# A minibinder against a Microthrix toxin, mutation by mutation

The starting design was a 94-residue minibinder that laid its third strand alongside a strand of its target, a toxin from Candidatus Microthrix parvicella, and rested its second helix on the adjoining surface. All structures and effects on binding described here were computed, not measured.

Target sequence, possibly one domain of the toxin: MTGPRYELVPAALRHHIDIDDTLHAIDKALSEFHLDAEPPRRPHDRVLVIGPDRSGLLLEVVHIPTDTAYRVIHSMRLRPGTRAKYL

Starting design: DKNKGKVKVRIEIKLEGPDKLTITFRTNKGKTLKVILRKFSRKKFEKLKKALKGYNIVKDTKNTLVLLEEYANEKEAEKGIREIIKIAVKIRDQ

Computed backbone of the complex, before any changes:
Amino acid sequence: MTGPRYELVPAALRHHIDIDDTLHAIDKALSEFHLDAEPPRRPHDRVLVIGPDRSGLLLEVVHIPTDTAYRVIHSMRLRPGTRAKYL
Amino acid sequence: DKNKGKVKVRIEIKLEGPDKLTITFRTNKGKTLKVILRKFSRKKFEKLKKALKGYNIVKDTKNTLVLLEEYANEKEAEKGIREIIKIAVKIRDQ
């Protein structure tokens, strides 16, 4: 098996989004925002993805880029505040 | 120097591949933001160029539009960046 790997941290599971829907949103992303690190609070660059779950409903997903995997730190239904800030 | 403290933002907008738009924002304060919008056709790119004619265009080629904008401070620059993204997303979603 040589496809993309993922790892979801506990925060990514907080809003009960099915892992397959989270991965679908990353794979089919409509928008990606590559955000610089803000040490010390956010020590890593990150990617905010806005993309559909398998039913077509929009998710907001945040992952930390690595060479080999998605490290997903956030996944939930697209919030109005996030829509207003980025859309 | 009246430009001290002002934020200059270079906005590089590229149509890459058949339907991918990449927008890169770089400030003179060292911050960057890269945005990728999928489902962004050639026709939508031309609409985007028209929508951005009021901006300070410093490069305009088949696949690239570059703007150079100046803002009084970082808060105003953030608002300007968000406005450009909002224009592009609205065009993508029409």

Binder Lys34, Ile36 and Arg38 formed backbone hydrogen bonds with target His34, Glu32 and Leu30, respectively. Binder Val35 and Ile85 met at target Phe33, while binder Lys86 and Val89 lay against target Leu87. Every mutation below was made in the binder, and each design was built on and compared with the current lead, meaning the best design up to that point.

## The paired strand and its neighboring helix

Arg38Phe replaced an arginine that, besides its backbone bond, leaned on target Leu30 and formed a salt bridge with target Glu32. The design was a far poorer predicted binder and could not be placed confidently on the target. Phenylalanine has no charge to offer a glutamate, so losing the salt bridge was a likely cause.

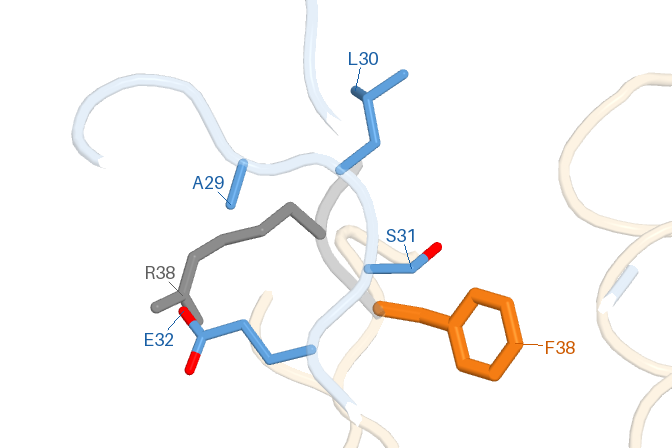
Arg38Phe overlaid on the lead's pose near target Leu30 and Glu32, with the old side chain gray, the new one orange and target residues blue. Only one of the repeated predictions is pictured each time, with dashes for its possible hydrogen bonds; a bond that most other predictions lack is treated as absent in the text.

Arg82Asn shortened a helix residue that only grazed target Lys85. Predicted binding was essentially unchanged, and the mutation was not kept. Asparagine grazed the same lysine, suggesting that the arginine had contributed little. Elsewhere, binder Arg38 stopped leaning on target Leu30.

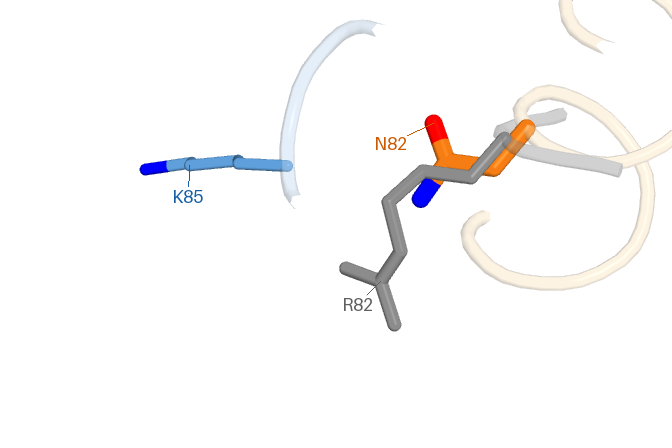
Arg82Asn beside target Lys85.

Val35Leu enlarged the strand residue resting on target Phe33. It scored below the current lead. Leucine still reached the ring, so the contacts did not explain the loss, although valine's branching next to the backbone generally suits a strand better.

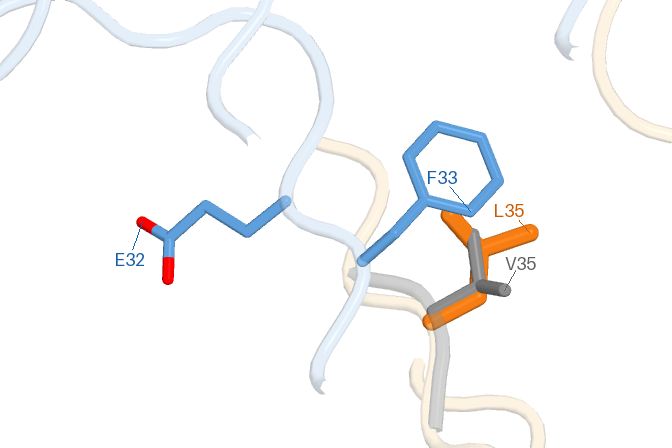
Val35Leu with target Glu32 and Phe33.

Arg82Met + Lys86Ala + Arg92Lys altered the helix along its length. Arg82 had brushed target Lys85, Lys86 had touched target Leu87, and Arg92 had lain against target Leu30 while hydrogen-bonding to its backbone and to target Ser31. The predicted loss was large, with no reliable bound arrangement. Disrupted packing or hydrogen bonding could have been responsible, but this design could not separate the mutations.

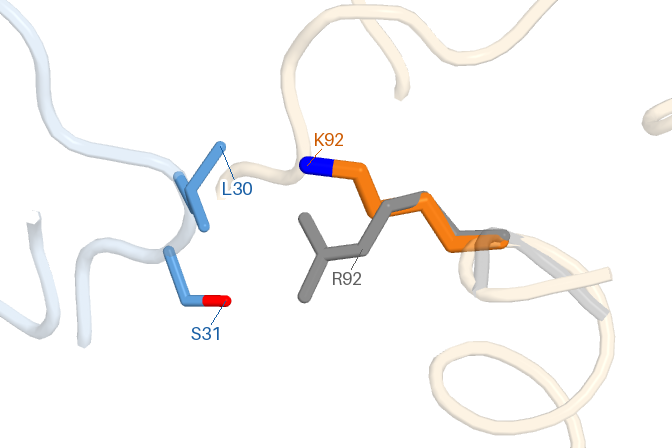
Arg92Lys superimposed on the lead's pose near target Leu30 and Ser31.

Arg82Lys preserved the positive charge at the glancing contact with target Lys85. The predicted effect was neutral, and the starting design remained the lead. Lysine settled more fully against its target counterpart, but contact between two positively charged side chains probably offered little.

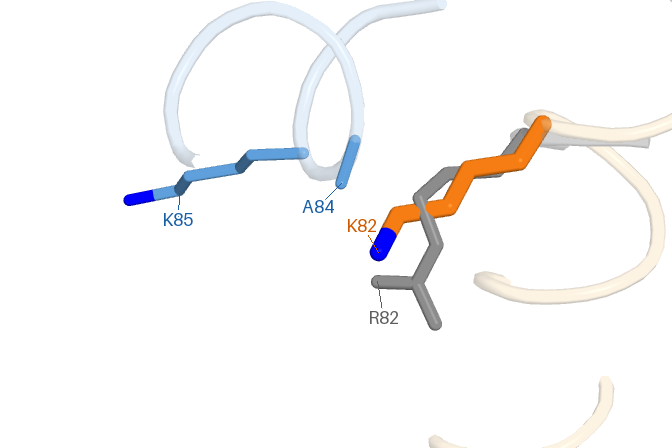
Arg82Lys with target Ala84 and Lys85.

Leu33Val + Lys34Leu + Ile85Leu involved both strand and helix. Leu33 had skimmed target His34 and Leu35, Lys34 had paired with and rested on target His34, and Ile85 had touched target Phe33. The combination was computed to be unfavorable. Leu34 preserved the lysine's contacts, but Val33 skimmed only target His34, Leu85 made no lasting contact, and binder Thr32 lost a hydrogen bond to target Asp36. Reduced cover over target Phe33 was one plausible contributor.

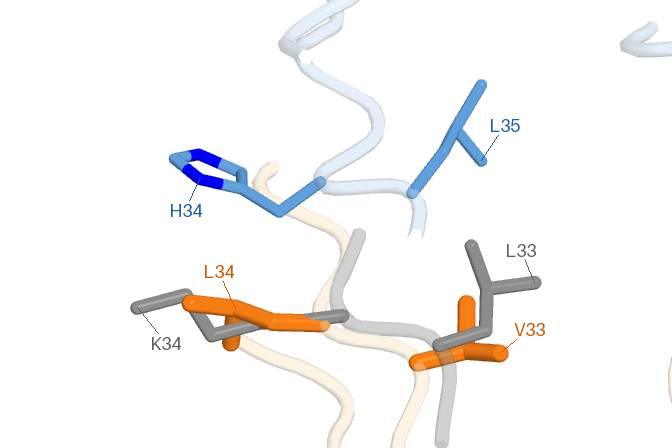
Lys34Leu and Leu33Val beside target His34 and Leu35.

## The helix face opposite the target's C-terminal end

Gly5Asp + Arg82Tyr changed a loop glycine with no persistent target contact and the arginine that grazed target Lys85. This design was a better predicted binder and became the current lead. Tyr82 lay against target Lys85 and Tyr86, while binder Lys86 gained contact with target Lys85 and a hydrogen bond to the backbone of target Ala84. Asp5 stayed out of contact. The broad, uncharged tyrosine ring may have suited this surface, though neither mutation was tested alone.

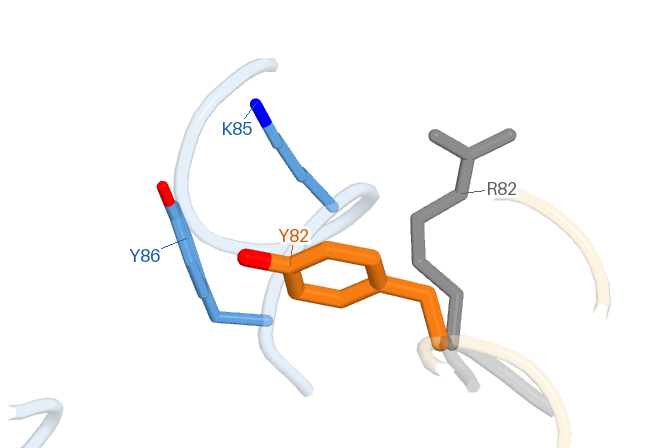
Arg82Tyr with target Lys85 and Tyr86.

Ile85Thr put a smaller, more polar residue at the helix's contact with target Phe33. The predicted effect was positive, and the mutation was carried forward. Threonine still touched the ring, and binder Lys86 regained its original contact with target Leu87. Threonine branches next to the backbone as isoleucine does, unlike the leucine tried earlier, so it may have preserved the fit while giving the helix room to settle.

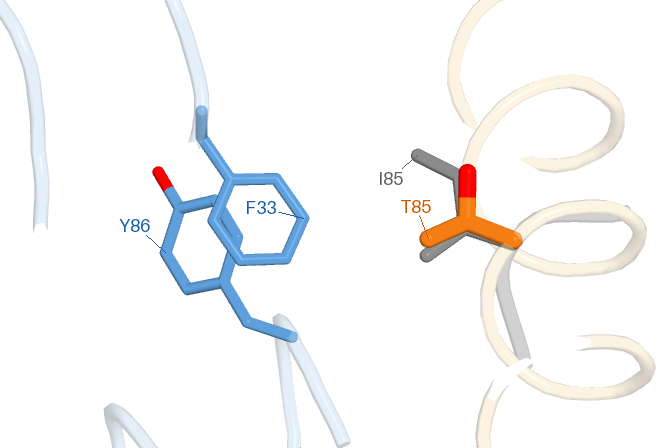
Ile85Thr near target Phe33 and Tyr86.

Lys86Trp replaced the lysine that now bonded to the backbone of target Ala84 and lay against target Lys85 and Leu87. It scored far below the current lead, and its position on the target was uncertain. A bulky, rigid ring probably could not imitate a flexible chain tipped with a hydrogen-bond donor.

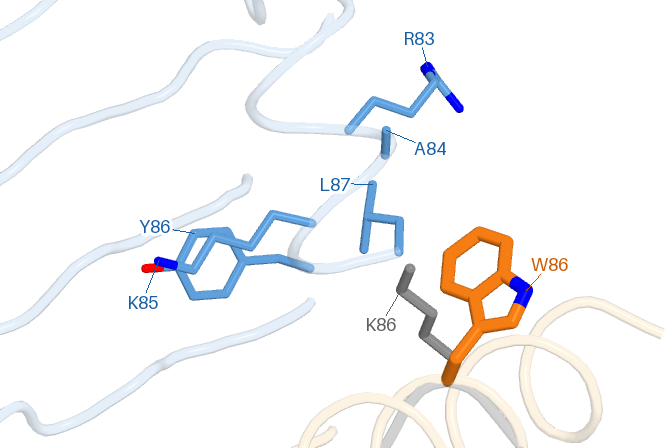
Lys86Trp overlaid on the lead's pose beside target Arg83 through Leu87.

## The second strand, behind the interface

Thr24Tyr introduced an aromatic ring where threonine had made no sustained target contact. It brought a predicted gain and joined the lead. Tyrosine made no such contact either, so the interface offered no direct explanation.

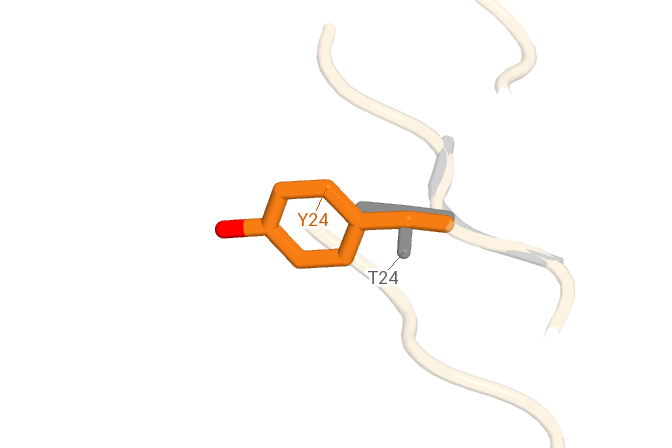
Thr24Tyr, with no target residue near enough to show.

Thr22Ile changed another threonine on that strand, also out of contact with the target. The design scored about level with the current lead and was set aside. Isoleucine likewise stayed clear of the interface.

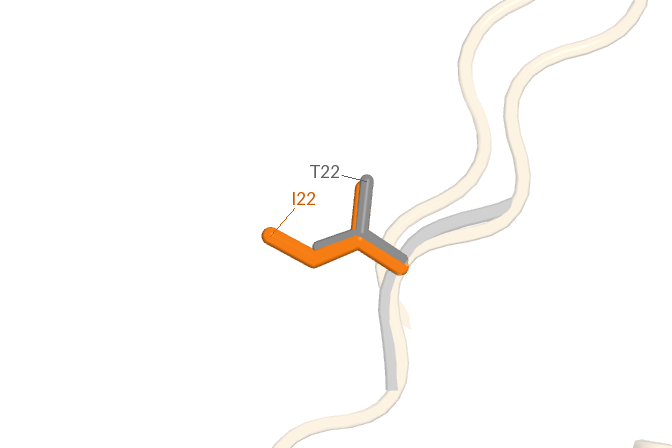
Thr22Ile, with no target residue within drawing range.

## Around target Leu30 and Phe33

Arg92Phe replaced the arginine that lay against target Leu30 and hydrogen-bonded to its backbone and to target Ser31. The predicted effect was strongly negative, and no dependable complex emerged. Phenylalanine might cover a leucine, but its side chain cannot donate those hydrogen bonds, which probably mattered here.

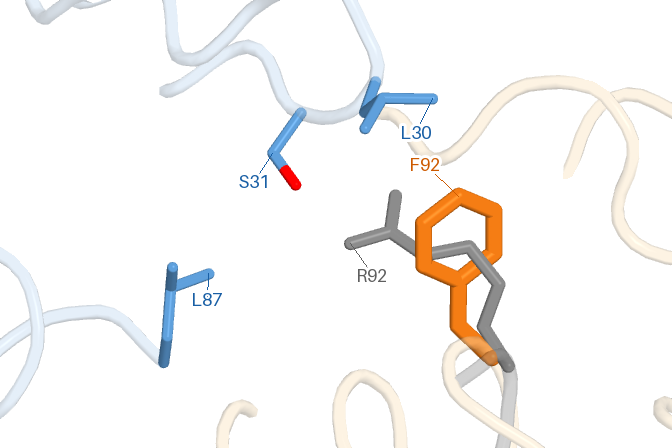
Arg92Phe superimposed on the lead's pose near target Leu30, Ser31 and Leu87.

Gly30Thr + Leu33Glu + Val35Ile all fell on the paired strand. Gly30 had brushed target Asp36, Leu33 had skimmed target Phe33, His34 and Leu35, and Val35 had rested on target Phe33. The result was a poorer predicted binder. Thr30 and Ile35 kept the old contacts, Glu33 made a backbone bond with target His34, and binder Lys31 gained a backbone bond with target Asp36 and a salt bridge with target Glu38. However, binder Thr32 lost its hydrogen bonds to target Asp36, and binder Tyr82 left target Lys85. Glu33 also sat near target Asp36 and Asp45, where repulsion between like charges may have helped outweigh the new bonds.

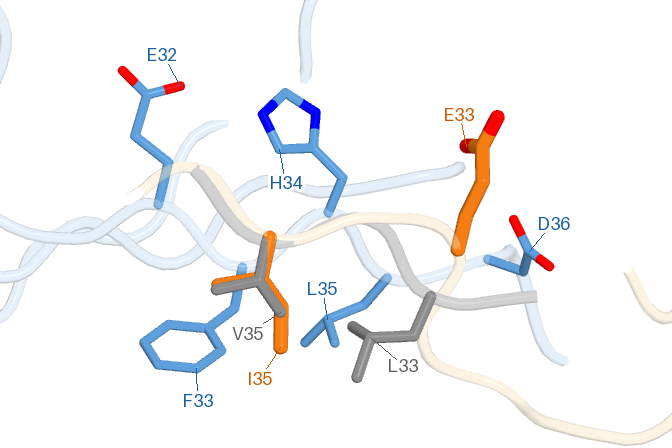
Leu33Glu and Val35Ile alongside target Glu32 through Asp36.

Lys39Arg exchanged a loop residue that leaned on target Leu30. There was no appreciable predicted gain or loss, so lysine stayed. Arginine made the same contact, suggesting that either long, basic side chain could serve.

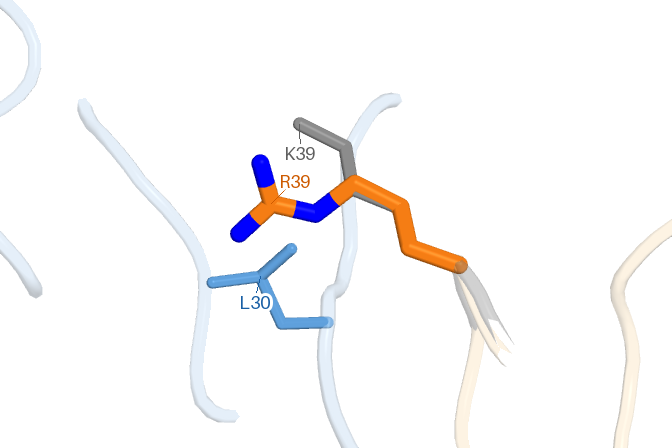
Lys39Arg beside target Leu30.

## The target Leu87 patch, the scaffold and the wider interface

Val89Leu added a carbon to the helix residue touching target Leu87. It was computed to be highly unfavorable. Leucine kept that contact, but binder Tyr82 came away from target Lys85 and Tyr86, and binder Thr85 from target Phe33. The longer side chain probably propped the helix away from the surface.

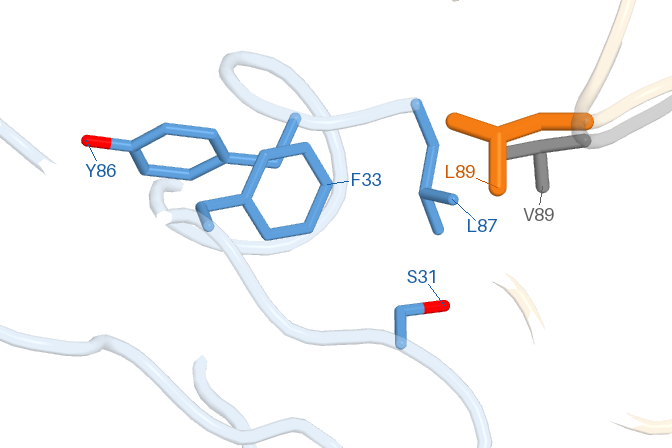
Val89Leu among target Ser31, Phe33, Tyr86 and Leu87.

Lys14Ile + Leu68Ser + Ile81Met changed the first strand, fifth strand and second helix, respectively, at sites lacking steady contact with the target. The design scored above the current lead and replaced it. The new residues did not engage the target either, leaving the gain unexplained by contacts and not attributable to any one mutation.

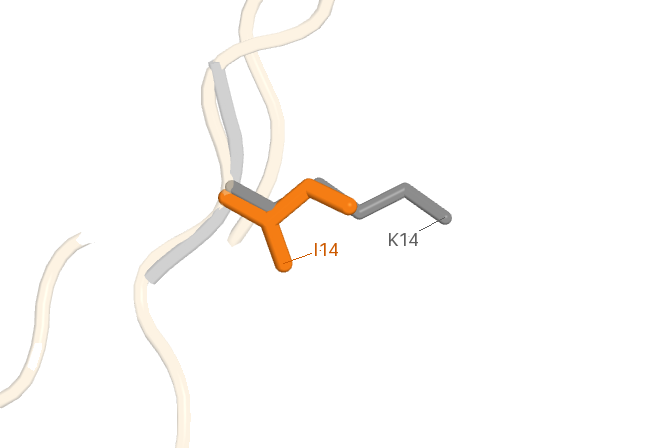
Lys14Ile, with no target residue close enough to appear.

Leu33Gln + Val89Gln put polar side chains where leucine had skimmed target His34 and Leu35 and valine had touched target Leu87. A large predicted loss followed. Both glutamines retained those contacts, and Gln89 added a hydrogen bond to the backbone of target Tyr86. Yet binder Tyr82 lost its contact with target Tyr86, as did binder Lys86 with target Lys85. This echoed Val89Leu and suggested crowding at position 89, although Gln33 may have contributed.

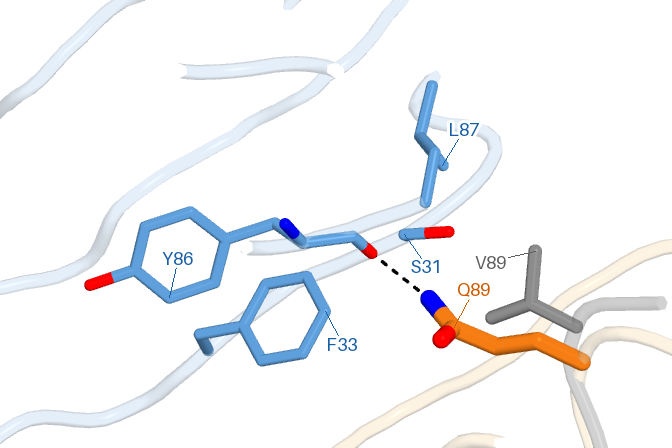
Val89Gln among target Ser31, Phe33, Tyr86 and Leu87.

Arg92Lys, this time alone, kept the charge of the residue that hydrogen-bonded to target Leu30 and Ser31. The design was a much poorer predicted binder, with no trustworthy placement. Charge alone was apparently insufficient: arginine's longer reach and flat, forked tip can bridge neighboring acceptors in a way that lysine may not match.

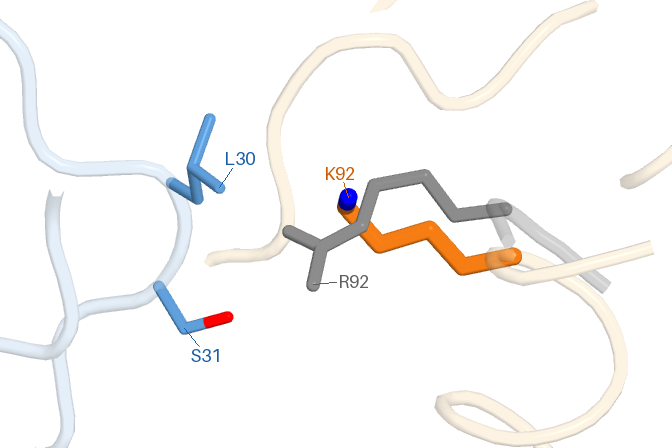
Arg92Lys with target Leu30 and Ser31.

Val35Tyr + Arg38Tyr + Lys86Glu replaced the valine on target Phe33, the arginine engaging target Leu30 and Glu32, and the lysine contacting target Ala84, Lys85 and Leu87. It scored far below the current lead and yielded no convincing bound structure. Crowding, a missing salt bridge and a lost hydrogen-bond donor were all plausible causes that could not be told apart.

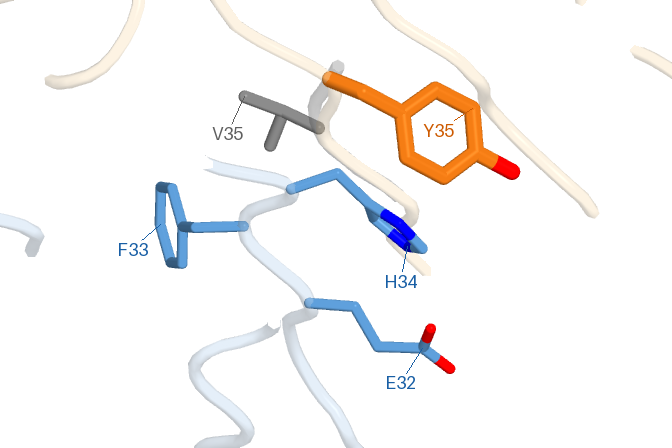
Val35Tyr overlaid on the lead's pose near target Glu32, Phe33 and His34.

## What this target wants from a binder

The best design overall carried Gly5Asp + Lys14Ile + Thr24Tyr + Leu68Ser + Ile81Met + Arg82Tyr + Ile85Thr. It was a far better predicted binder than the starting design, with a confidently modelled interface.

Final design: DKNKDKVKVRIEIILEGPDKLTIYFRTNKGKTLKVILRKFSRKKFEKLKKALKGYNIVKDTKNTLVLSEEYANEKEAEKGMYEITKIAVKIRDQ

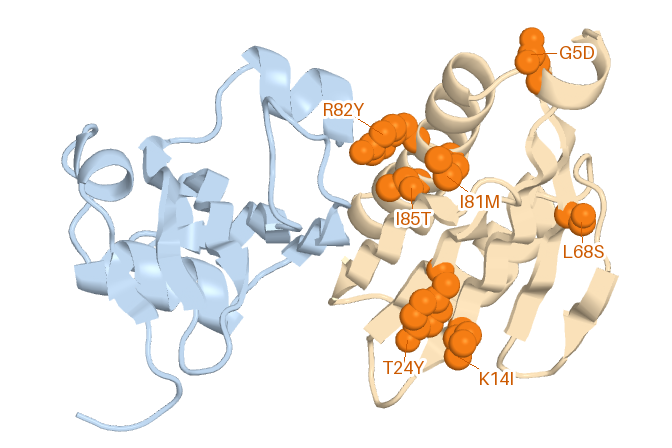
The final complex, with the target pale blue, the binder pale orange and side chains that differ from the start as orange spheres.

The predictions favored keeping the paired strand intact, with backbone bonds from binder positions 34, 36 and 38 and with binder Thr32 bonded to target Asp36. They preferred a compact valine at binder position 35 against target Phe33, an arginine at 38 for the salt bridge to target Glu32, and an arginine at 92 for hydrogen bonds to target Leu30 and Ser31. Binder position 39 accepted lysine or arginine.

Along the rest of the binder's helix, they favored small, branched residues at 85 and 89, threonine against target Phe33 and valine against target Leu87, with a flexible lysine at 86 reaching the backbone of target Ala84. Tyrosine at 82, against target Tyr86, belonged to a favorable pair of mutations. Some changes outside the interface also brought predicted gains, for reasons the contacts did not reveal.

The predictions argued against aromatic replacements at binder positions 38, 86 and 92, lysine at 92, longer side chains at 35 and 89, and, less certainly, an acidic residue at 33 near target Asp36 and Asp45. They also cautioned against judging a mutation by its own contacts, since several poorer predicted binders kept or added local bonds while losing others elsewhere.